Nanobody design against a Sphaerisporangium anti-anti-sigma regulatory factor

The target is an anti-anti-sigma regulatory factor from Sphaerisporangium, possibly a single domain of it.

Target sequence: MTSMVVSSRFVVIGLRGHLGPSTYSALKERLAWALALMLPPRIIVDVSELASARTEGVTVLRNGTDHARAAGGLLLVCGNAAVLGSAEEGGPLDVRSTMGEAIREIALHGGDQGSGQPSG

Starting nanobody, numbered sequentially along the chain: QVQLQESGGGLVQPGGSLRLSCAASGLTSSFYAMSWYRQAPGKERELVATTLSRGDRTQYADSVKGRFTISRDNAKNTVSLQMNSLKPEDTAVYYCNLLAFSGSDLYSYWGQGTQVTVSS

Co-folded model of the target and the binder:
């Protein structure tokens, strides 16, 4: 199950329950939307209510993270990241412990990048 | 691979209307966001409007709400932007963007841009 909250400075995608075959389409749809909503992207994925995740879902998050970074922005994961198996298979996610920490990191990144051009 | 072609730009007087179109060719994914961005001289590229390939989600920049309407024709993989009540501050190069997943992989495509000039 996914949710989404949009502000002028960032987008929050909430994941709860199980990230598996029945939820991949929703996650991909939310990520595509969030990545398109602002340039550079500023996204927080909150996994505090996520109970489990399958490998393909984690790969989707990782590829979203890499895309956001390449576009000069950030995609940060916050909450109980252990459920994602944050081992190094396929590369790291950008994890913060709390929503507050993630918001602070976004604010610092946005303040330092005034051009809007991806650093590609 | 995927190519985007914008059309419909031009010179128009304040208060006038234009309709932009963006056609995607070579697209094999059913999960994507199509967006219009614009960039005026000396300014950052900014989102104008976005829509998903599925569902009913649309989003507009505050500066264009009520004046611009994004629409899509999924059979033709085409997105359009109807721009009414145009103002000099709408003058910019308008870019079509497509952001799509193929499996777990994420791709971003840009058109070449089409000039819109609003001047008396």
């Amino acid at each position: 199950m996914t949710s989404m909250v949009v502000s002028s400075r960032f987008v929050v995608i909430g994941l709860r329950g199980h990230l598996g075959p029945s939820t991949y389409s929703a996650l991909k749809e939310r990520l595509a939307w969030a990545l398109a909503l602002m340039l550079p992207p500023r996204i927080i994925v909150d996994v505090s209510e996520l109970a489990s995740a399958r490998t393909e879902g984690v790969t989707v998050l990782r590829n979203g993270t890499d895309h956001a970074r390449a576009a000069g922005g950030l995609l940060l994961v916050c909450g109980n990241a252990a459920v994602l198996g944050s081992a190094e298979e396929g590369g790291p996610l950008d994890v913060r412990s709390t929503m507050g920490e993630a918001i602070r990191e976004i604010a610092l990144h946005g303040g330092d990048q005034g051009s809007g051009q991806p650093s590609g | 691979q995927v190519q985007l072609q914008e059309s419909g730009g031009g010179l128009v007087q304040p208060g006038g209307s234009l309709r932009l179109s963006c056609a995607a060719s070579g697209l094999t994914s059913s999960f994507y966001a199509m967006s219009w961005y614009r960039q005026a001289p000396g300014k950052e590229r900014e989102l104008v409007a976005t829509t998903l390939s599925r569902g009913d989600r649309t989003q507009y920049a505050d500066s264009v709400k009520g004046r611009f309407t994004i629409s899509r024709d999924n059979a033709k993989n085409t997105v359009s932007l109807q721009m009414n009540s145009l103002k000099p501050e709408d003058t910019a190069v308008y870019y079509c963007n497509l952001l799509a997943f193929s499996g777990s992989d994420l791709y971003s495509y840009w058109g070449q841009g089409t000039q819109v000039t609003v001047s008396s």

All structures here, and all verdicts on whether an edit strengthens, weakens or maintains binding, are computed rather than measured.

The first candidate carries p.Leu106Glu in CDR3, where the leucine rests against the target's His67. Predicted affinity decreases sharply. The variant has no reliable modelled pose, but a likely cause is the cost of burying a charge where a nonpolar side chain sat.

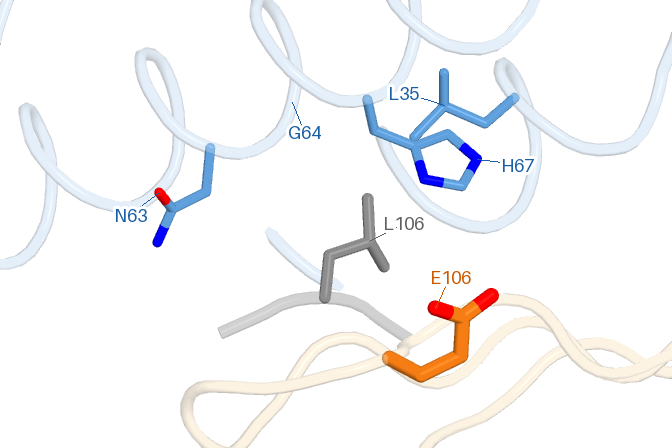
The p.Leu106Glu variant is overlaid on the earlier pose near target Leu35, Asn63, Gly64 and His67, with the old side chain gray, the new one orange and target residues blue. Here and below, any dashes link polar atoms that lie close in one sampled model; the text counts only contacts that most of the models share.

The edit p.Phe101Ser replaces a CDR3 ring that lies against the target's Lys28, Leu31 and Val60. The result is a large decrease in predicted affinity. The binder cannot be placed with confidence, probably because serine is too small and polar to fill this spot between two target helices.

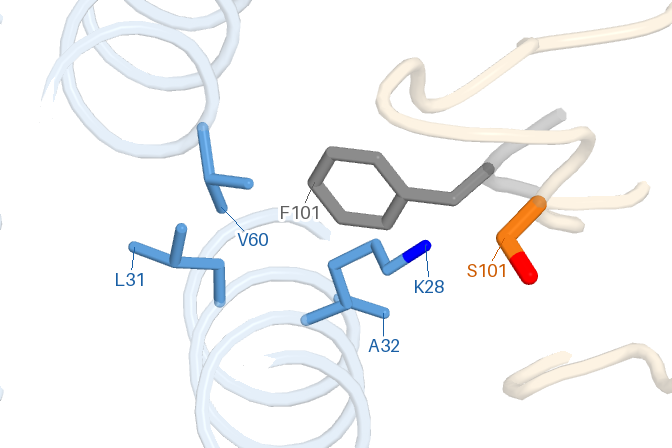
The p.Phe101Ser edit is shown with target Lys28, Leu31, Ala32 and Val60.

In CDR1, p.Ser35Tyr enlarges a residue that only grazes the target's Ala36. Predicted affinity decreases steeply. The tyrosine touches Ala36 and hydrogen-bonds to the backbone of target Ala32 and Trp33, but the binder's Thr50, Gln59 and Leu99 lose contact with Trp33, Leu37 and Ala36, respectively. The ring seems to wedge its neighbours away from the helix.

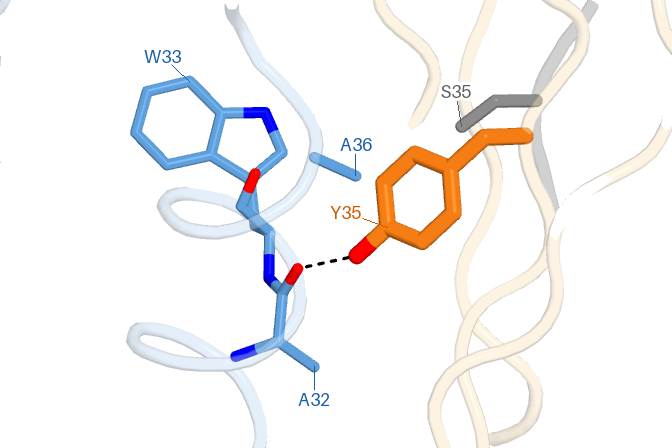
The p.Ser35Tyr edit is shown with target Ala32, Trp33 and Ala36.

Next, p.Thr50Arg alters a CDR2 threonine that sits against the target's Trp33. Here predicted affinity decreases heavily. No dependable pose emerges, and a long, charged side chain may simply not fit beside the tryptophan.

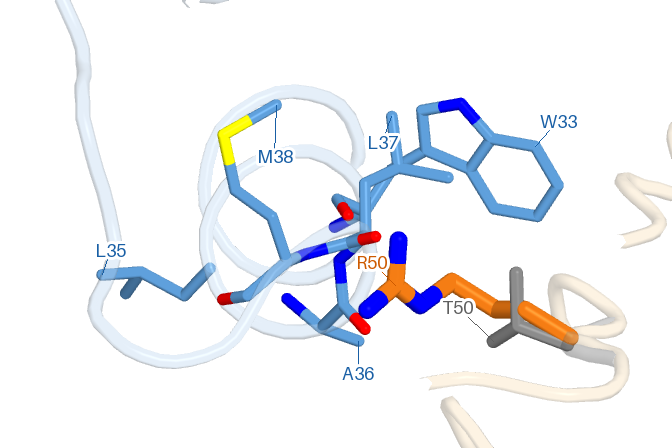
The p.Thr50Arg variant is overlaid on the earlier pose near target Trp33, Leu35, Ala36, Leu37 and Met38.

With p.Leu106Asn, the leucine against target His67 becomes a neutral amide. A large decrease in predicted affinity follows. The placement is uncertain, as it is with glutamate, which suggests that polarity is unwelcome here even without a charge.

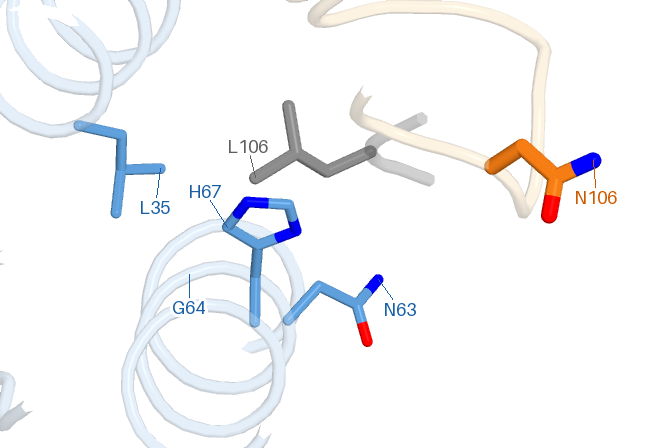
The p.Leu106Asn variant is overlaid on the earlier pose near target Leu35, Asn63, Gly64 and His67.

The edit p.Leu106Pro puts proline in place of the same leucine beside target His67. Predicted affinity increases, and this candidate becomes the working design. Proline keeps the His67 contact and also meets target Leu35 and Asn63. The binder's Phe101 now reaches Ala32 and its Ser104 reaches Val60, while its Arg45 lets go of Leu39 and its Leu99 of His67. Unlike glutamate and asparagine, proline keeps the position nonpolar, and its ring may also hold CDR3 in a shape that suits the target.

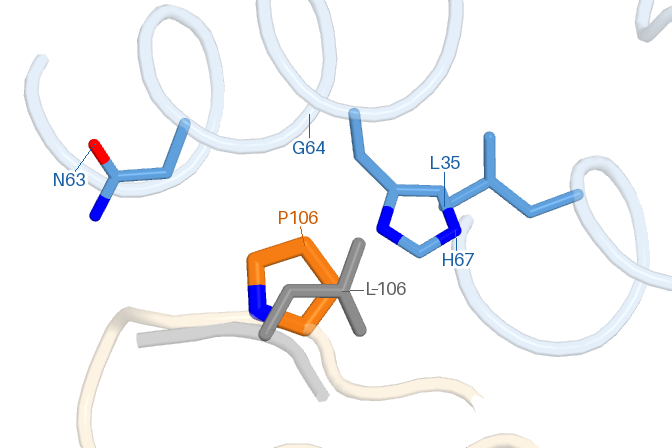
The p.Leu106Pro edit is shown with target Leu35, Asn63, Gly64 and His67.

On this background, p.Phe101Arg replaces the ring touching target Lys28, Leu31, Ala32 and Val60. Predicted affinity decreases greatly. The model settles on no trustworthy pose. Arginine has bulk, but would bring positive charge into a largely nonpolar site next to Lys28. Taken with the serine result, this points to a need for both size and hydrophobicity.

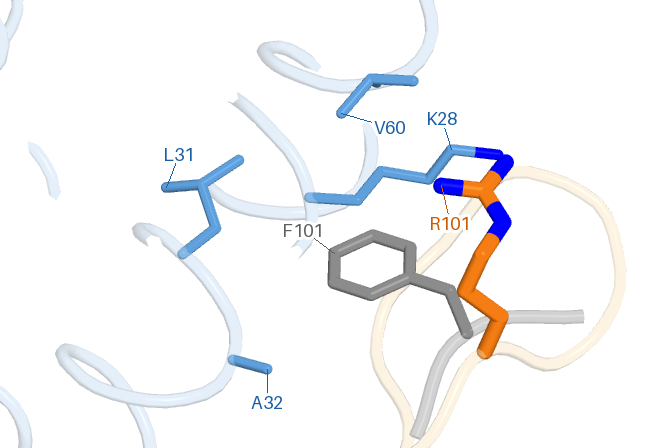
The p.Phe101Arg variant is overlaid on the earlier pose near target Lys28, Leu31, Ala32 and Val60.

The next candidate carries p.Ser104Thr in CDR3. The serine touches target Thr59 and Val60 and hydrogen-bonds to Asn63, including through the backbone. An increase in predicted affinity results, and the edit joins Pro106 in the working design. Threonine preserves these interactions and adds contact with target Glu56, while the binder's Arg45 returns to Leu39. The extra methyl group probably improves packing without giving up the hydroxyl.

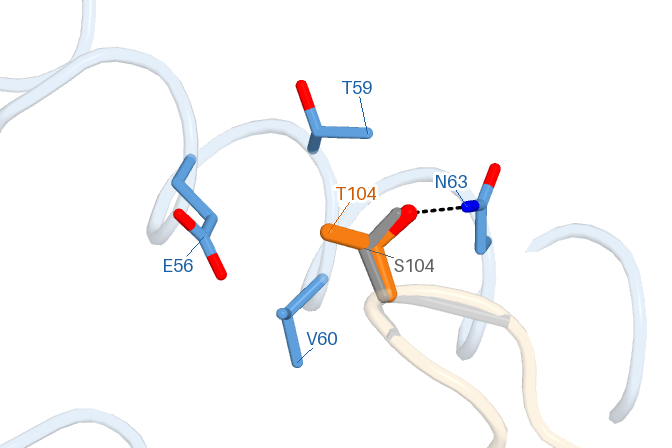
The p.Ser104Thr edit is shown with target Glu56, Thr59, Val60 and Asn63.

In CDR1, p.Phe31Glu changes a ring that lay against target Ser25 at the start but now only brushes Lys28 and Glu29. Predicted affinity increases, so Glu31 is also carried forward. The glutamate hydrogen-bonds to Ser25 and lies against Ser25, Lys28 and Glu29. Nearby, the binder's Ala33 gains contact with target Ala32 and Trp33, and its Ser53 forms a hydrogen bond to Glu29. This polar end of the helix appears better served by a hydrogen-bond acceptor than by a loosely placed aromatic ring.

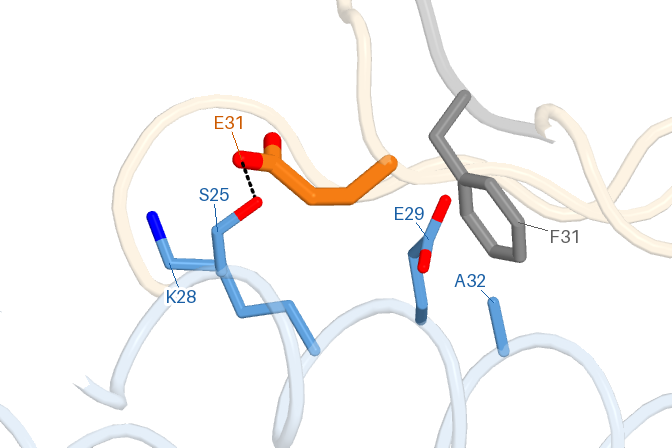
The p.Phe31Glu edit is shown with target Ser25, Lys28, Glu29 and Ala32.

The edit p.Arg54Asn removes a CDR2 arginine that lies against target Glu29 and forms a salt bridge with it. Predicted affinity is essentially unchanged, and the working design keeps arginine. Asparagine hardly reaches Glu29. The binder's Gln59 also loses contact with Trp33, and Pro106 loses a backbone hydrogen bond to His67 that is present in the working design. The salt bridge may be worth little because water competes for both charges.

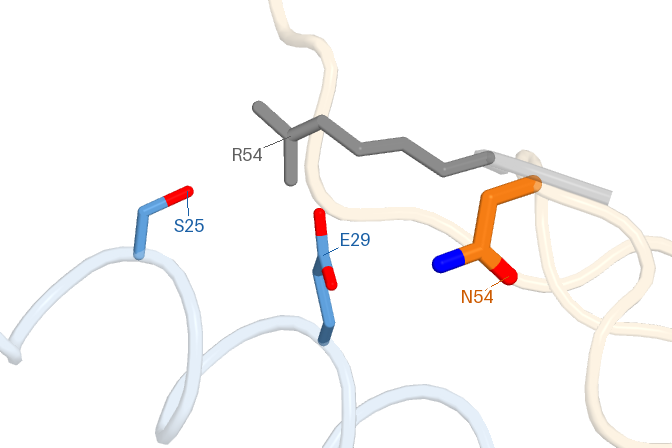
The p.Arg54Asn edit is shown with target Ser25 and Glu29.

Back in CDR3, p.Asp105Glu lengthens a side chain that hydrogen-bonds to target Asn63. Predicted affinity holds about steady, and the edit is not adopted. Glutamate keeps the bond and adds some packing against Asn63, while the same Gln59 and Pro106 interactions drop out of the binder. Either acid seems able to serve the asparagine.

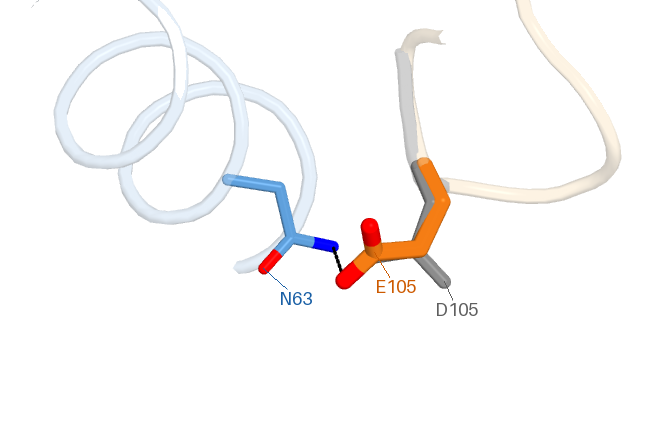
The p.Asp105Glu edit is shown with target Asn63.

With p.Ser35Trp, the CDR1 serine that skims target Ala36 becomes a tryptophan. Predicted affinity decreases by a wide margin. The new ring presses against Trp33 and Ala36 and hydrogen-bonds to the Ala36 backbone, so the contacts alone do not explain the loss. Since tyrosine fares similarly, crowding is the likely cause.

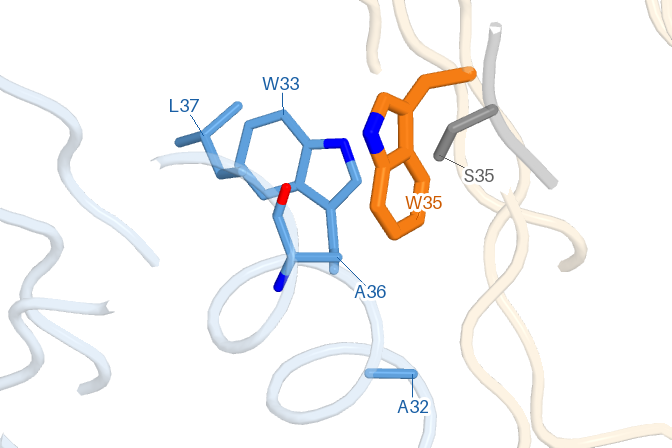
The p.Ser35Trp edit is shown with target Ala32, Trp33, Ala36 and Leu37.

The edit p.Phe101Ser comes up again, now in the working design with Glu31, Thr104 and Pro106, where the ring touches target Lys28, Leu31, Ala32 and Val60. There is a large decrease in predicted affinity. Once more no pose is reliable, so the gains elsewhere apparently cannot make up for the missing hydrophobic anchor.

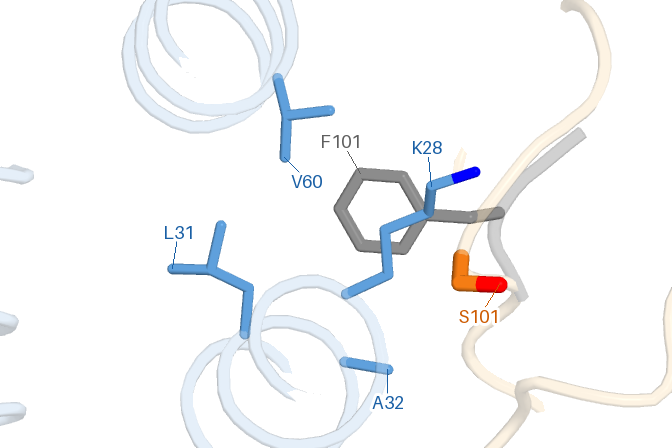
The p.Phe101Ser variant is overlaid on the earlier pose near target Lys28, Leu31, Ala32 and Val60.

Another CDR3 candidate, p.Leu99Ser, shortens a leucine that now contacts target Ala32, Leu35, Ala36 and His67. Predicted affinity stays about level, and the working design retains leucine. Serine touches only Ala32 and hydrogen-bonds to its backbone. The binder also loses the contacts of Ala33 with Ala32 and Gln59 with Trp33, along with the Pro106 bond to His67. The new hydrogen bond may offset some of this, but the contacts do not fully account for the tolerance.

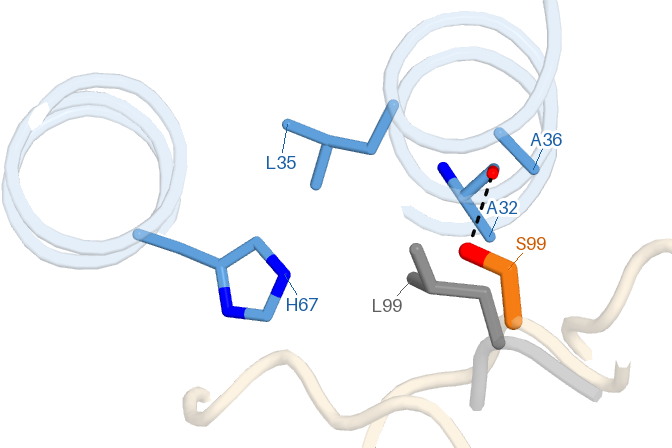
The p.Leu99Ser edit is shown with target Ala32, Leu35, Ala36 and His67.

In CDR1, p.Ser30Val swaps a serine that has only marginal contact with target Glu29. Predicted affinity shows no real change, and serine stays. Valine is just as peripheral, which probably leaves it little to gain or disturb.

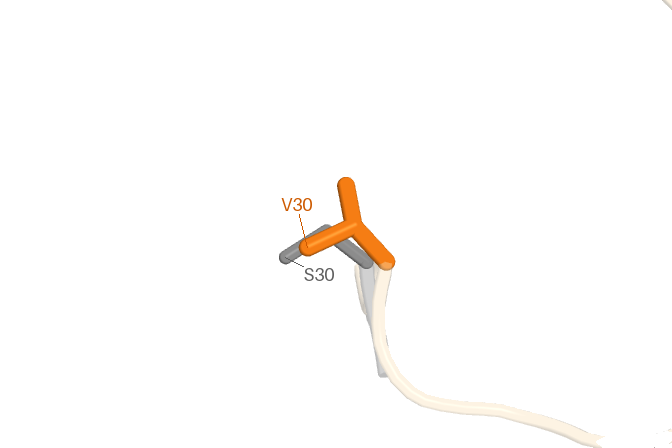
The p.Ser30Val edit is shown with no target residue close enough to be drawn.

The edit p.Ser108Glu adds a charge at a CDR3 position that scarcely touches target His67. The candidate has about the same predicted affinity as the working design and is not taken up. Glutamate likewise only skims His67, while the binder's Pro106 loses its backbone bond to that residue and its Trp110 loses contact with Leu39. The charge probably remains in solvent.

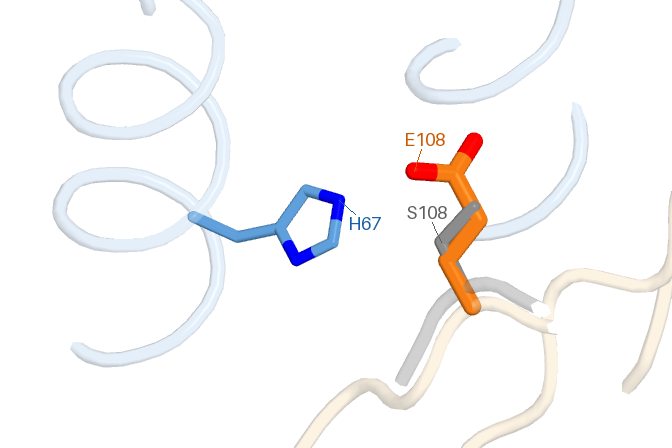
The p.Ser108Glu edit is shown with target His67.

The best design overall is p.Phe31Glu + p.Ser104Thr + p.Leu106Pro. It shows a large increase in predicted affinity over the starting nanobody, and its interface is modelled with confidence.

Final sequence: QVQLQESGGGLVQPGGSLRLSCAASGLTSSEYAMSWYRQAPGKERELVATTLSRGDRTQYADSVKGRFTISRDNAKNTVSLQMNSLKPEDTAVYYCNLLAFSGTDPYSYWGQGTQVTVSS

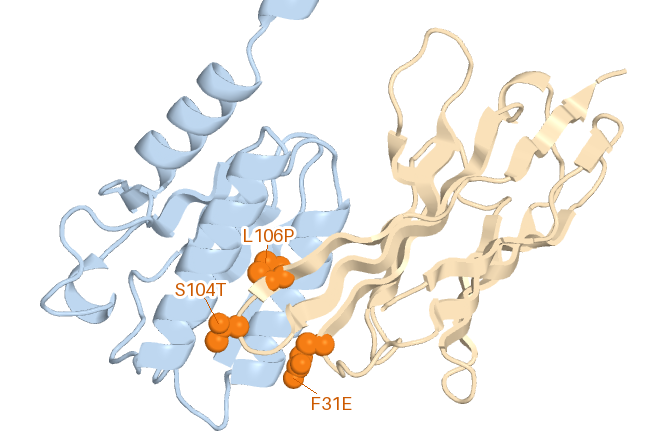
The whole final complex is shown with the target pale blue, the binder pale orange and the side chains that differ from the start as orange spheres.

The predictions favor a binder whose CDR3 spans the target's two helical stretches, Ser25 to Leu37 and Glu56 to His67. Binder position 101 needs a large hydrophobic side chain, here phenylalanine, against target Lys28, Leu31, Ala32 and Val60. Position 106 does best with proline against Leu35, Asn63 and His67. Target Asn63 takes hydrogen bonds from the binder's Thr104 and from either acid at 105, and the polar patch around target Ser25 suits glutamate at binder position 31.

Along target Trp33 and Ala36, the predictions favor compact residues, namely serine at binder position 35 and threonine at 50. The binder's framework residues Tyr37, Leu47 and Trp110 cover target Leu37 and Leu39, though they are untested. Binder positions 30, 54, 99 and 108 each tolerate the substitution tried. The changes to avoid are polar or charged side chains at 101 and 106, arginine at 50, and large aromatic rings at 35, even when those rings make new hydrogen bonds.